A surface made of short strands and glycine-rich loops, dotted with aspartate and asparagine, poses a hard chemical problem. It has few large nonpolar side chains to bury, and its polar groups are already well served by water, so a binder must compensate for each one it covers. The target here is such a surface, on a peptidase M10 serralysin C-terminal domain-containing protein from the Telluria group.

Target sequence: MADALDGGAGNDTIYGGNGNDTITGGAGSDALNGGSGNDAFRFVNFNQGADNISDFISKTDVIQVLGTGFGLQAGNAVILRTGSSTPATSGTDPQFLYNTTSGALYFDQDGEGTAHDAVQILTLIGQKTLVASDIVVVEM

The starting design is a 67-residue minibinder: SNDYKLIIKDKKPDPEDVKLIQSIFKKNIDKYSIEELKKILEAELAKRPSKWKVERKGNILIVTNIQ

Modelled complex:
Amino acid sequence: MADALDGGAGNDTIYGGNGNDTITGGAGSDALNGGSGNDAFRFVNFNQGADNISDFISKTDVIQVLGTGFGLQAGNAVILRTGSSTPATSGTDPQFLYNTTSGALYFDQDGEGTAHDAVQILTLIGQKTLVASDIVVVEM
Amino acid sequence: SNDYKLIIKDKKPDPEDVKLIQSIFKKNIDKYSIEELKKILEAELAKRPSKWKVERKGNILIVTNIQ
């Protein structure tokens, strides 16, 4: 029994309920709730609009990013910078930027490189605690 | 507890109907089978001005705004 949910295109609302769920909002700005259990919020790439996650719990739930879509290697730790304002990038490696006040998470594919701006991929609406180990790079 | 999932598909959000769907789902998830819950959603949504389709795929209810 697969607990995989995919909203596809459009602005969708997804509720995983009980159990450990893998939730992909897809294209558009989606409202995601994992419910109880250890849930994964999966992002295929960073260009699909920004999703709201209402019940993310650090060290219990995870944000999964697909390595091919983000230009990252599966199994590698991510670079996460955090601050009460969206932090500046450092270095040219791909990196995530997290605003602890707004809950907004951005991805910048070239860091201090000027070819690409940071793109918001999600907002944590409820609890806003997020640490680097909460973001995992996966293969499809 | 029952392990049912909900996907609400809405190209133009109607936040009152979305809240209603979520409320019905959460309040009734442990009281009814998924087919009974589907019928409850259909009955309540038929009272709304917007049109919704309720589909079941396994343990997932998919509620789609169709107008």
């Amino acid at each position: 029994m697969a607990d995989a949910l995919d909203g596809g295109a459009g602005n969708d609302t997804i509720y995983g309920g009980n159990g450990n769920d893998t939730i992909t909002g897809g294209a558009g700005s989606d409202a995601l709730n994992g419910g109880s259990g250890n849930d994964a919020f999966r992002f295929v790439n960073f260009n699909q609009g920004a999703d709201n996650i209402s019940d993310f719990i650090s060290k219990t739930d995870v944000i999964q990013v697909l390595g091919t879509g983000f230009g990252l290697q599966a199994g590698n730790a991510v670079i996460l910078r955090t601050g009460s304002s969206t932090p500046a990038t450092s270095g040219t490696d791909p990196q995530f930027l997290y605003n602890t006040t707004s809950g907004a998470l951005y991805f910048d594919q070239d860091g201090e490189g000027t070819a690409h701006d940071a793109v918001q991929i999600l907002t944590l609406i409820g609890q806003k605690t997020l640490v680097a180990s909460d973001i995992v790079v996966v293969e499809m | 507890s029952n392990d049912y999932k909900l996907i609400i598909k809405d190209k133009k959000p109607d936040p009152e109907d979305v809240k209603l769907i979520q409320s019905i789902f959460k309040k009734n998830i442990d009281k009814y089978s998924i087919e009974e819950l589907k019928k409850i959603l259909e009955a309540e949504l038929a009272k709304r001005p917007s049109k919704w389709k309720v589909e079941r795929k396994g343990n997932i209810l998919i509620v789609t705004n169709i107008q």

All structures and effects on binding described here are computed estimates, and none has been checked by experiment.

At the start, the binder's first strand pairs with a target strand, L6 and I8 making backbone hydrogen bonds with target Y15 and T13. Binder K5 and K9 form salt bridges with target D21 and D12, while I7 rests against target L5 and I14. From the binder's first helix, F25 and K26 lean on target Y15. Below, residues belong to the binder unless marked as the target's.

## Step 1: I29E

I29E, in the first helix, ranks higher than the starting design and becomes the running best. The isoleucine has no lasting contact with the target, whereas glutamate hydrogen-bonds to target Y15. A carboxylate is a good acceptor for a tyrosine hydroxyl, and this bond probably outweighs the accompanying loss of contact between I7 and target L5.

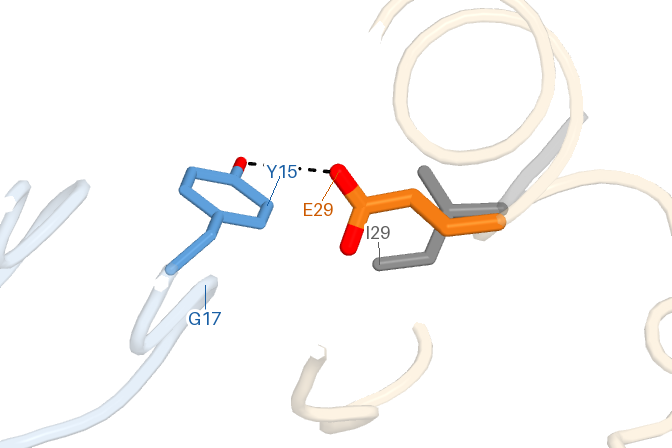
I29E beside target Y15 and G17, with the old side chain in gray, the new one in orange and target residues in blue. Here and below, any dashes link polar atoms that lie close in one sampled model; the description keeps to bonds found in a majority of the models.

## Step 2: V18Y

The helix replacement V18Y ranks lower than the running best, so valine stays. Valine only grazes target T13, while tyrosine lies against it. The added contact does not explain the drop.

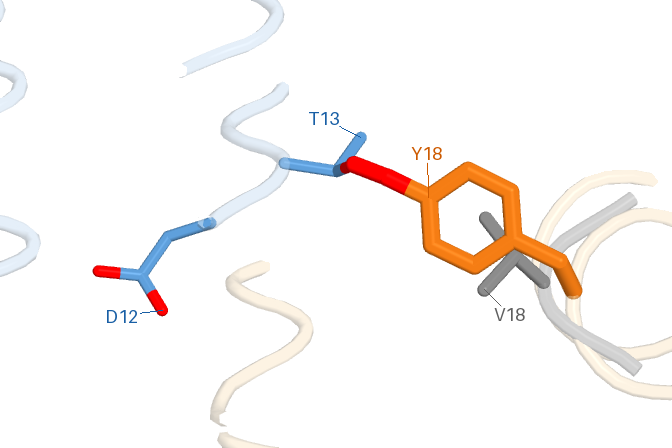
V18Y with target D12 and T13.

## Step 3: I7N

With I7N in the pairing strand, the design ranks far lower, and I7 is retained. Isoleucine sits against target I14, but asparagine merely brushes that residue and target D6, G7, D12 and T13. A polar amide is probably a poor cover for one of the site's few hydrophobic patches.

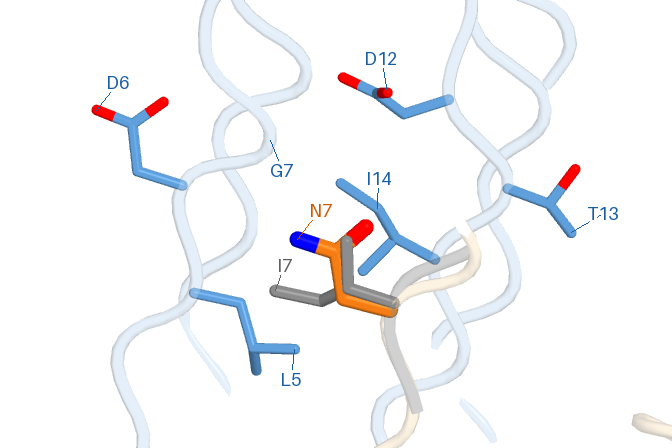
I7N among target L5, D6, G7, D12, T13 and I14.

## Step 4: I8V, Q22Y and D30V

Together, I8V, Q22Y and D30V rank lower and are dropped. The shorter V8 keeps the backbone bond to target T13 but no longer packs against it. In the helix, Y22 gains contact with target Y15, and V30 gives up a faint touch on target N18.

Elsewhere, K26 and E29 both lose hold of target Y15, although D3 gains a bond to the backbone of target N18 and I7 regains target L5. The losses around target T13 and Y15 may dominate, but no single replacement can be blamed.

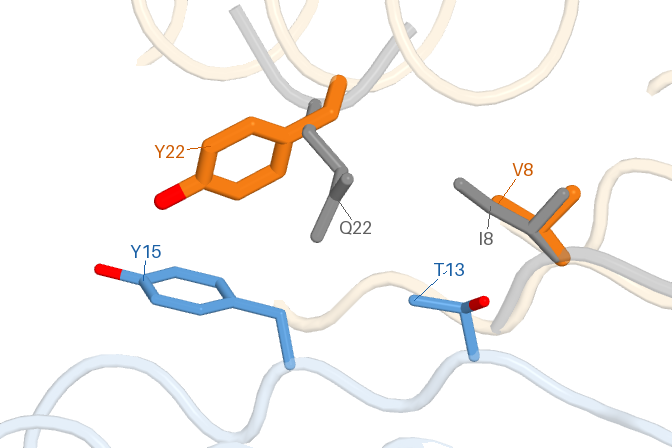
I8V and Q22Y with target T13 and Y15.

## Step 5: I8Y

I8Y ranks far lower, leaving the running best unchanged. Isoleucine meets target T13 through both backbone bonding and packing, and with tyrosine the binder cannot be placed reliably. The ring may be too bulky to let the strands pair.

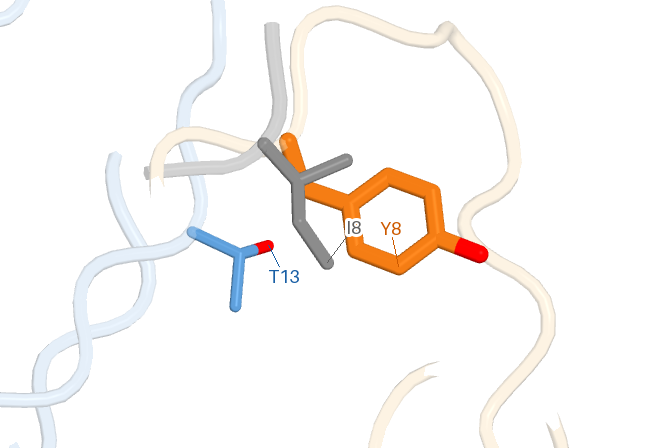
I8Y next to target T13.

## Step 6: K5M

The strand replacement K5M ranks far lower and is discarded. Lysine lies along target L5 and G16, forms salt bridges with target D3 and D21, and hydrogen-bonds to the backbone of target G16 and N18. Methionine keeps much of the packing and reaches target I23, but makes none of those polar links. K26 and E29 also lose target Y15. This acidic spot appears to need a charged hydrogen-bond donor as well as a long chain.

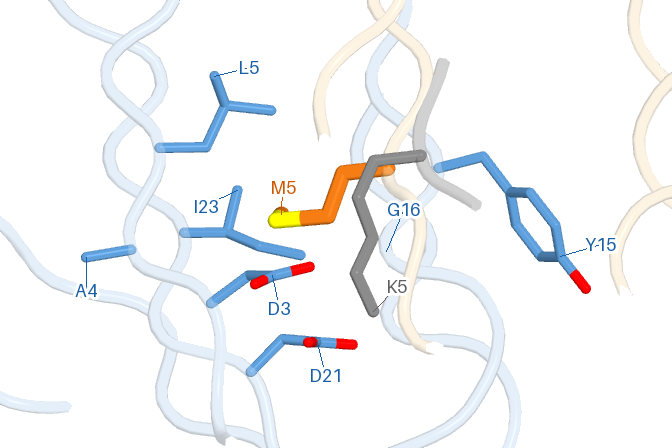
K5M amid target D3, L5, G16, D21 and I23.

## Step 7: Y4W

Y4W, in the loop before the strand, ranks higher and joins E29 in the running best. Both rings only skim target G16 and G17, so the contacts leave the gain unexplained.

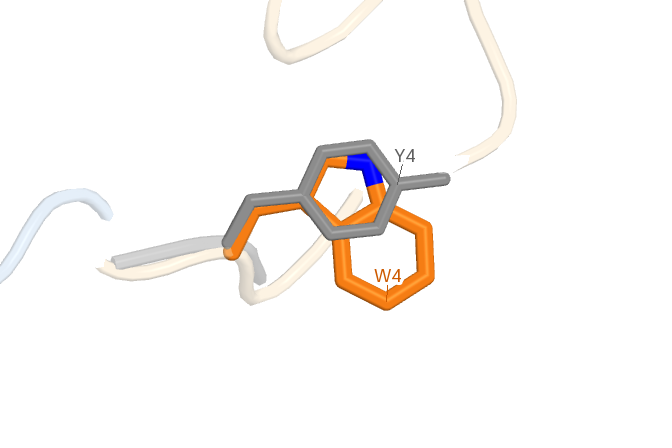
Y4W, with no target residue near enough to be drawn.

## Step 8: S1T, K5Y and I8L

The combination of S1T, K5Y and I8L ranks far lower and is not kept. Beforehand, S1 hardly reaches target N18, K5 bridges to target D21, and I8 rests on target T13. Afterwards there is no dependable model of the complex. Losing the lysine's charge is a plausible cause given step 6, though the effects cannot be separated.

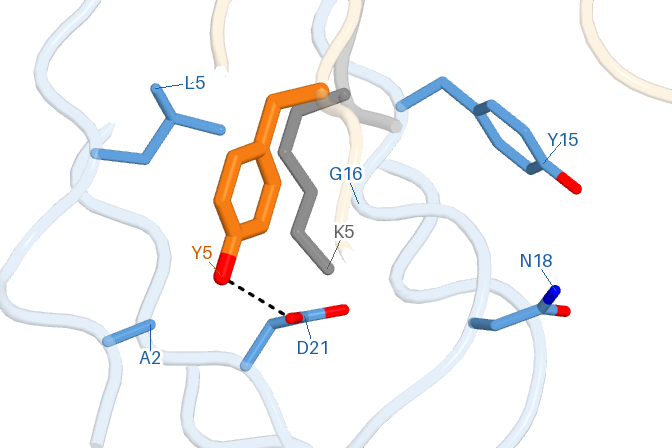
K5Y with target L5, Y15, G16, N18 and D21.

## Step 9: L6K

With L6K the design ranks far lower, so leucine remains. L6 bonds to the backbone of target Y15 and also packs against that residue, while the lysine variant has no well-defined placement. Lysine could in principle make the same backbone bond, which suggests that leucine's nonpolar side chain matters, either against the tyrosine or within the binder's own fold.

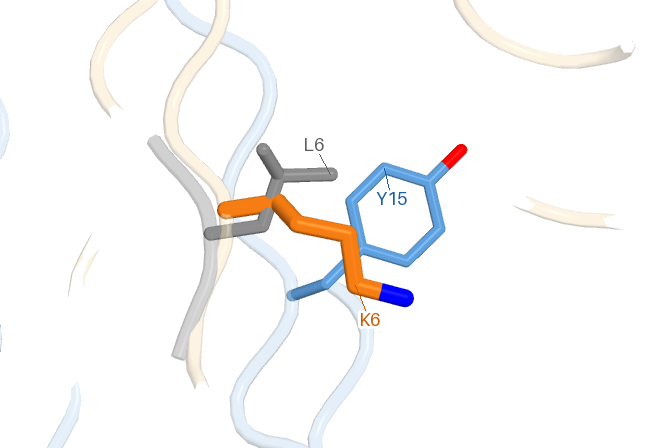
L6K beside target Y15.

## Step 10: E29Y

E29Y ranks far lower than the running best and is set aside. Glutamate touches and hydrogen-bonds to target Y15. Tyrosine instead lies on target G17 and N18 and bonds to the latter's backbone. Meanwhile D30 loses its hydrogen bond to target N18, and K9 its bond to the backbone of target A9. The new loop contacts apparently cannot repay these losses.

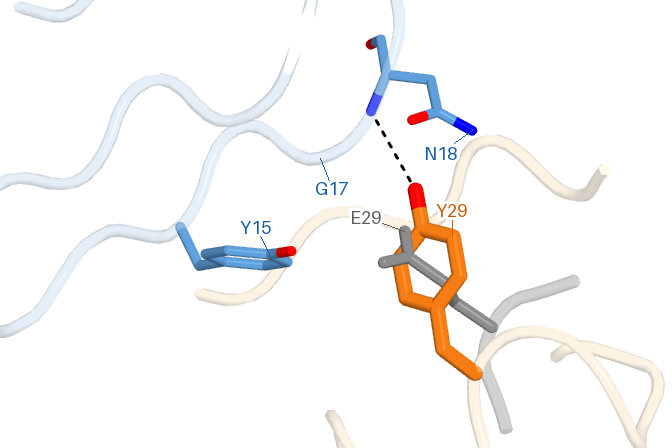
E29Y with target Y15, G17 and N18.

## Step 11: D10P

D10P, in the loop after the strand, ranks about level and is not carried forward. Either residue makes only glancing contact with target N11 and D12, so the aspartate seems to contribute little to the interface.

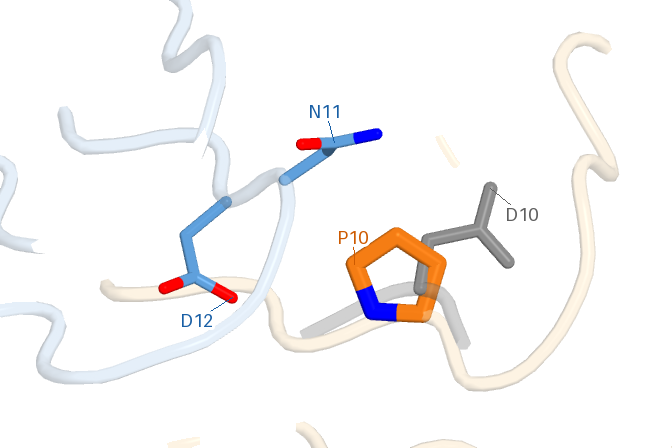
D10P near target N11 and D12.

## Step 12: L6F, K9R and D10E

Made together, L6F, K9R and D10E rank far lower, and the running best stands. In that design L6 pairs with target Y15, D10 is peripheral, and K9 combines a salt bridge to target D12 with hydrogen bonds to the backbone of target G7 and A9. The variant cannot be positioned with any certainty. Each replacement preserves charge or nonpolar character, so size and shape may be the trouble, but the responsible position is unknown.

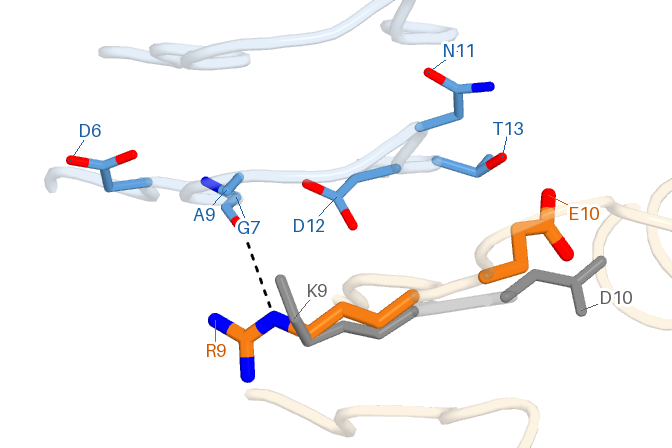
K9R and D10E with target G7, A9, N11 and D12.

## Step 13: E29I

E29I, a return to the starting residue, ranks far lower, and glutamate is kept. Isoleucine loses the hydrogen bond and packing with target Y15 and scarcely reaches target N18. K9 again loses its bond to target A9. Together with steps 1 and 10, this points to the link between glutamate and target Y15 as an important support.

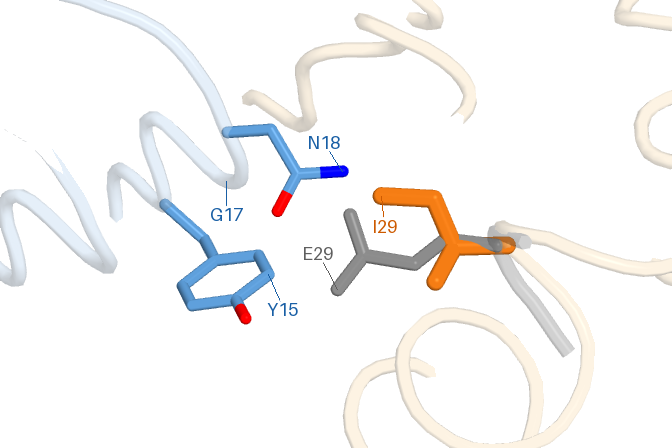
E29I with target Y15, G17 and N18.

## Step 14: W4P, Q22M and S23D

The set W4P, Q22M and S23D ranks higher, and all three enter the running best. Q22 rests on target T13 alone, whereas M22 spans target T13 and Y15. P4 skims target G16 and G17 as tryptophan does, and position 23 has no persistent contact either way. Binder D3 now lies against target N18 and no longer sits close to the like charge of target D21, while N2 loses its backbone bond to target N18.

Flexible, nonpolar methionine suits an aromatic neighbor, and reduced charge repulsion could also help, but the gain belongs to the set as a whole.

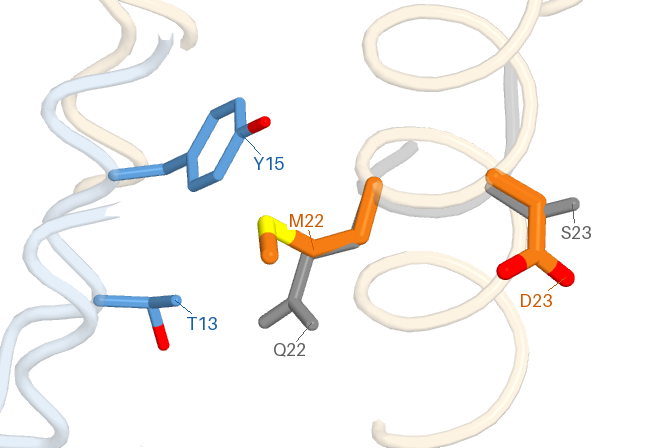
Q22M and S23D with target T13 and Y15.

## Step 15: I8L

On its own, I8L ranks lower, so isoleucine stays. Leucine preserves both the backbone bond and the packing with target T13, but M22 loses its contact there. Moving the side chain's branch point may disturb how strand and helix fit together around the threonine.

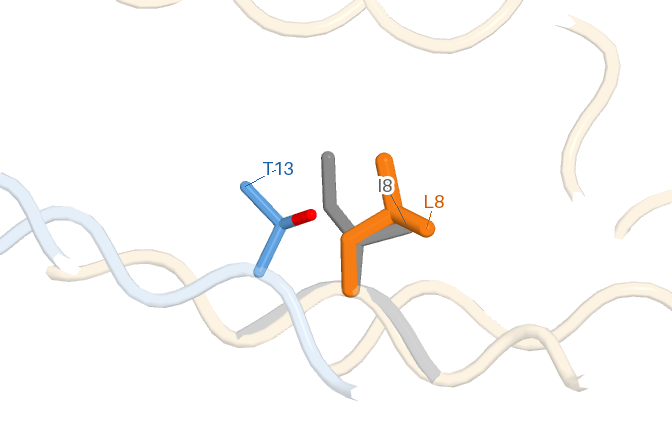
I8L next to target T13.

## Step 16: D10P

Applied to the current running best, D10P again ranks about the same and is not adopted. Proline, like aspartate, only brushes target N11 and D12, consistent with a position at the margin of the interface.

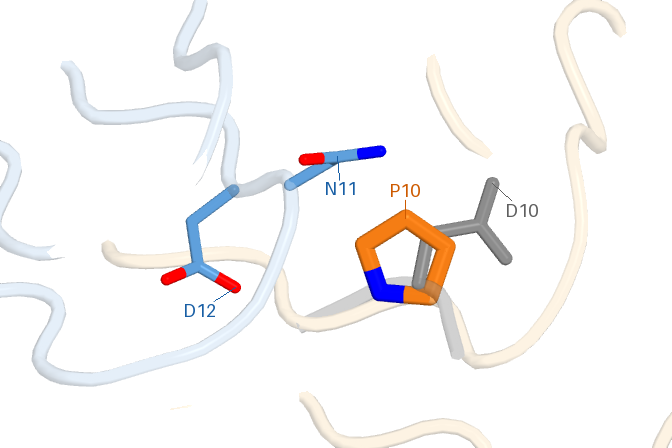
D10P beside target N11 and D12.

## The final design and what the target favors

The best design overall comes from step 14 and carries Y4P, Q22M, S23D and I29E relative to the start. It ranks far higher than the starting design, and its interface is predicted with confidence.

Final sequence: SNDPKLIIKDKKPDPEDVKLIMDIFKKNEDKYSIEELKKILEAELAKRPSKWKVERKGNILIVTNIQ

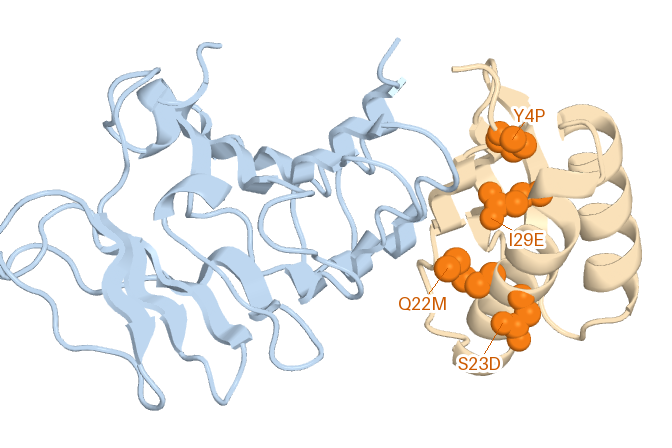
The whole final complex, with the target in pale blue, the binder in pale orange and side chains that differ from the start as orange spheres.

The predictions favor a binder strand that pairs with target T13 and Y15 and has a lysine at each end. K5 meets target D3 and D21, K9 meets target D12, and both donate hydrogen bonds to the target's loop backbone. Between them, the models prefer aliphatic side chains: leucine at 6, isoleucine at 7 over target L5 and I14, and isoleucine at 8 against target T13. On the helix, they favor surrounding target Y15 with M22, F25 and K26, with glutamate at 29 as its hydrogen-bond partner.

Predicted binding suffers when position 5 loses its charge, when 6 or 7 turns polar, when 8 changes shape, when 18 becomes tyrosine, or when 29 loses its bond to target Y15. Position 10 tolerates proline without benefit. Extra packing that comes at the cost of the charged and hydrogen-bonded anchors is not favored in these models.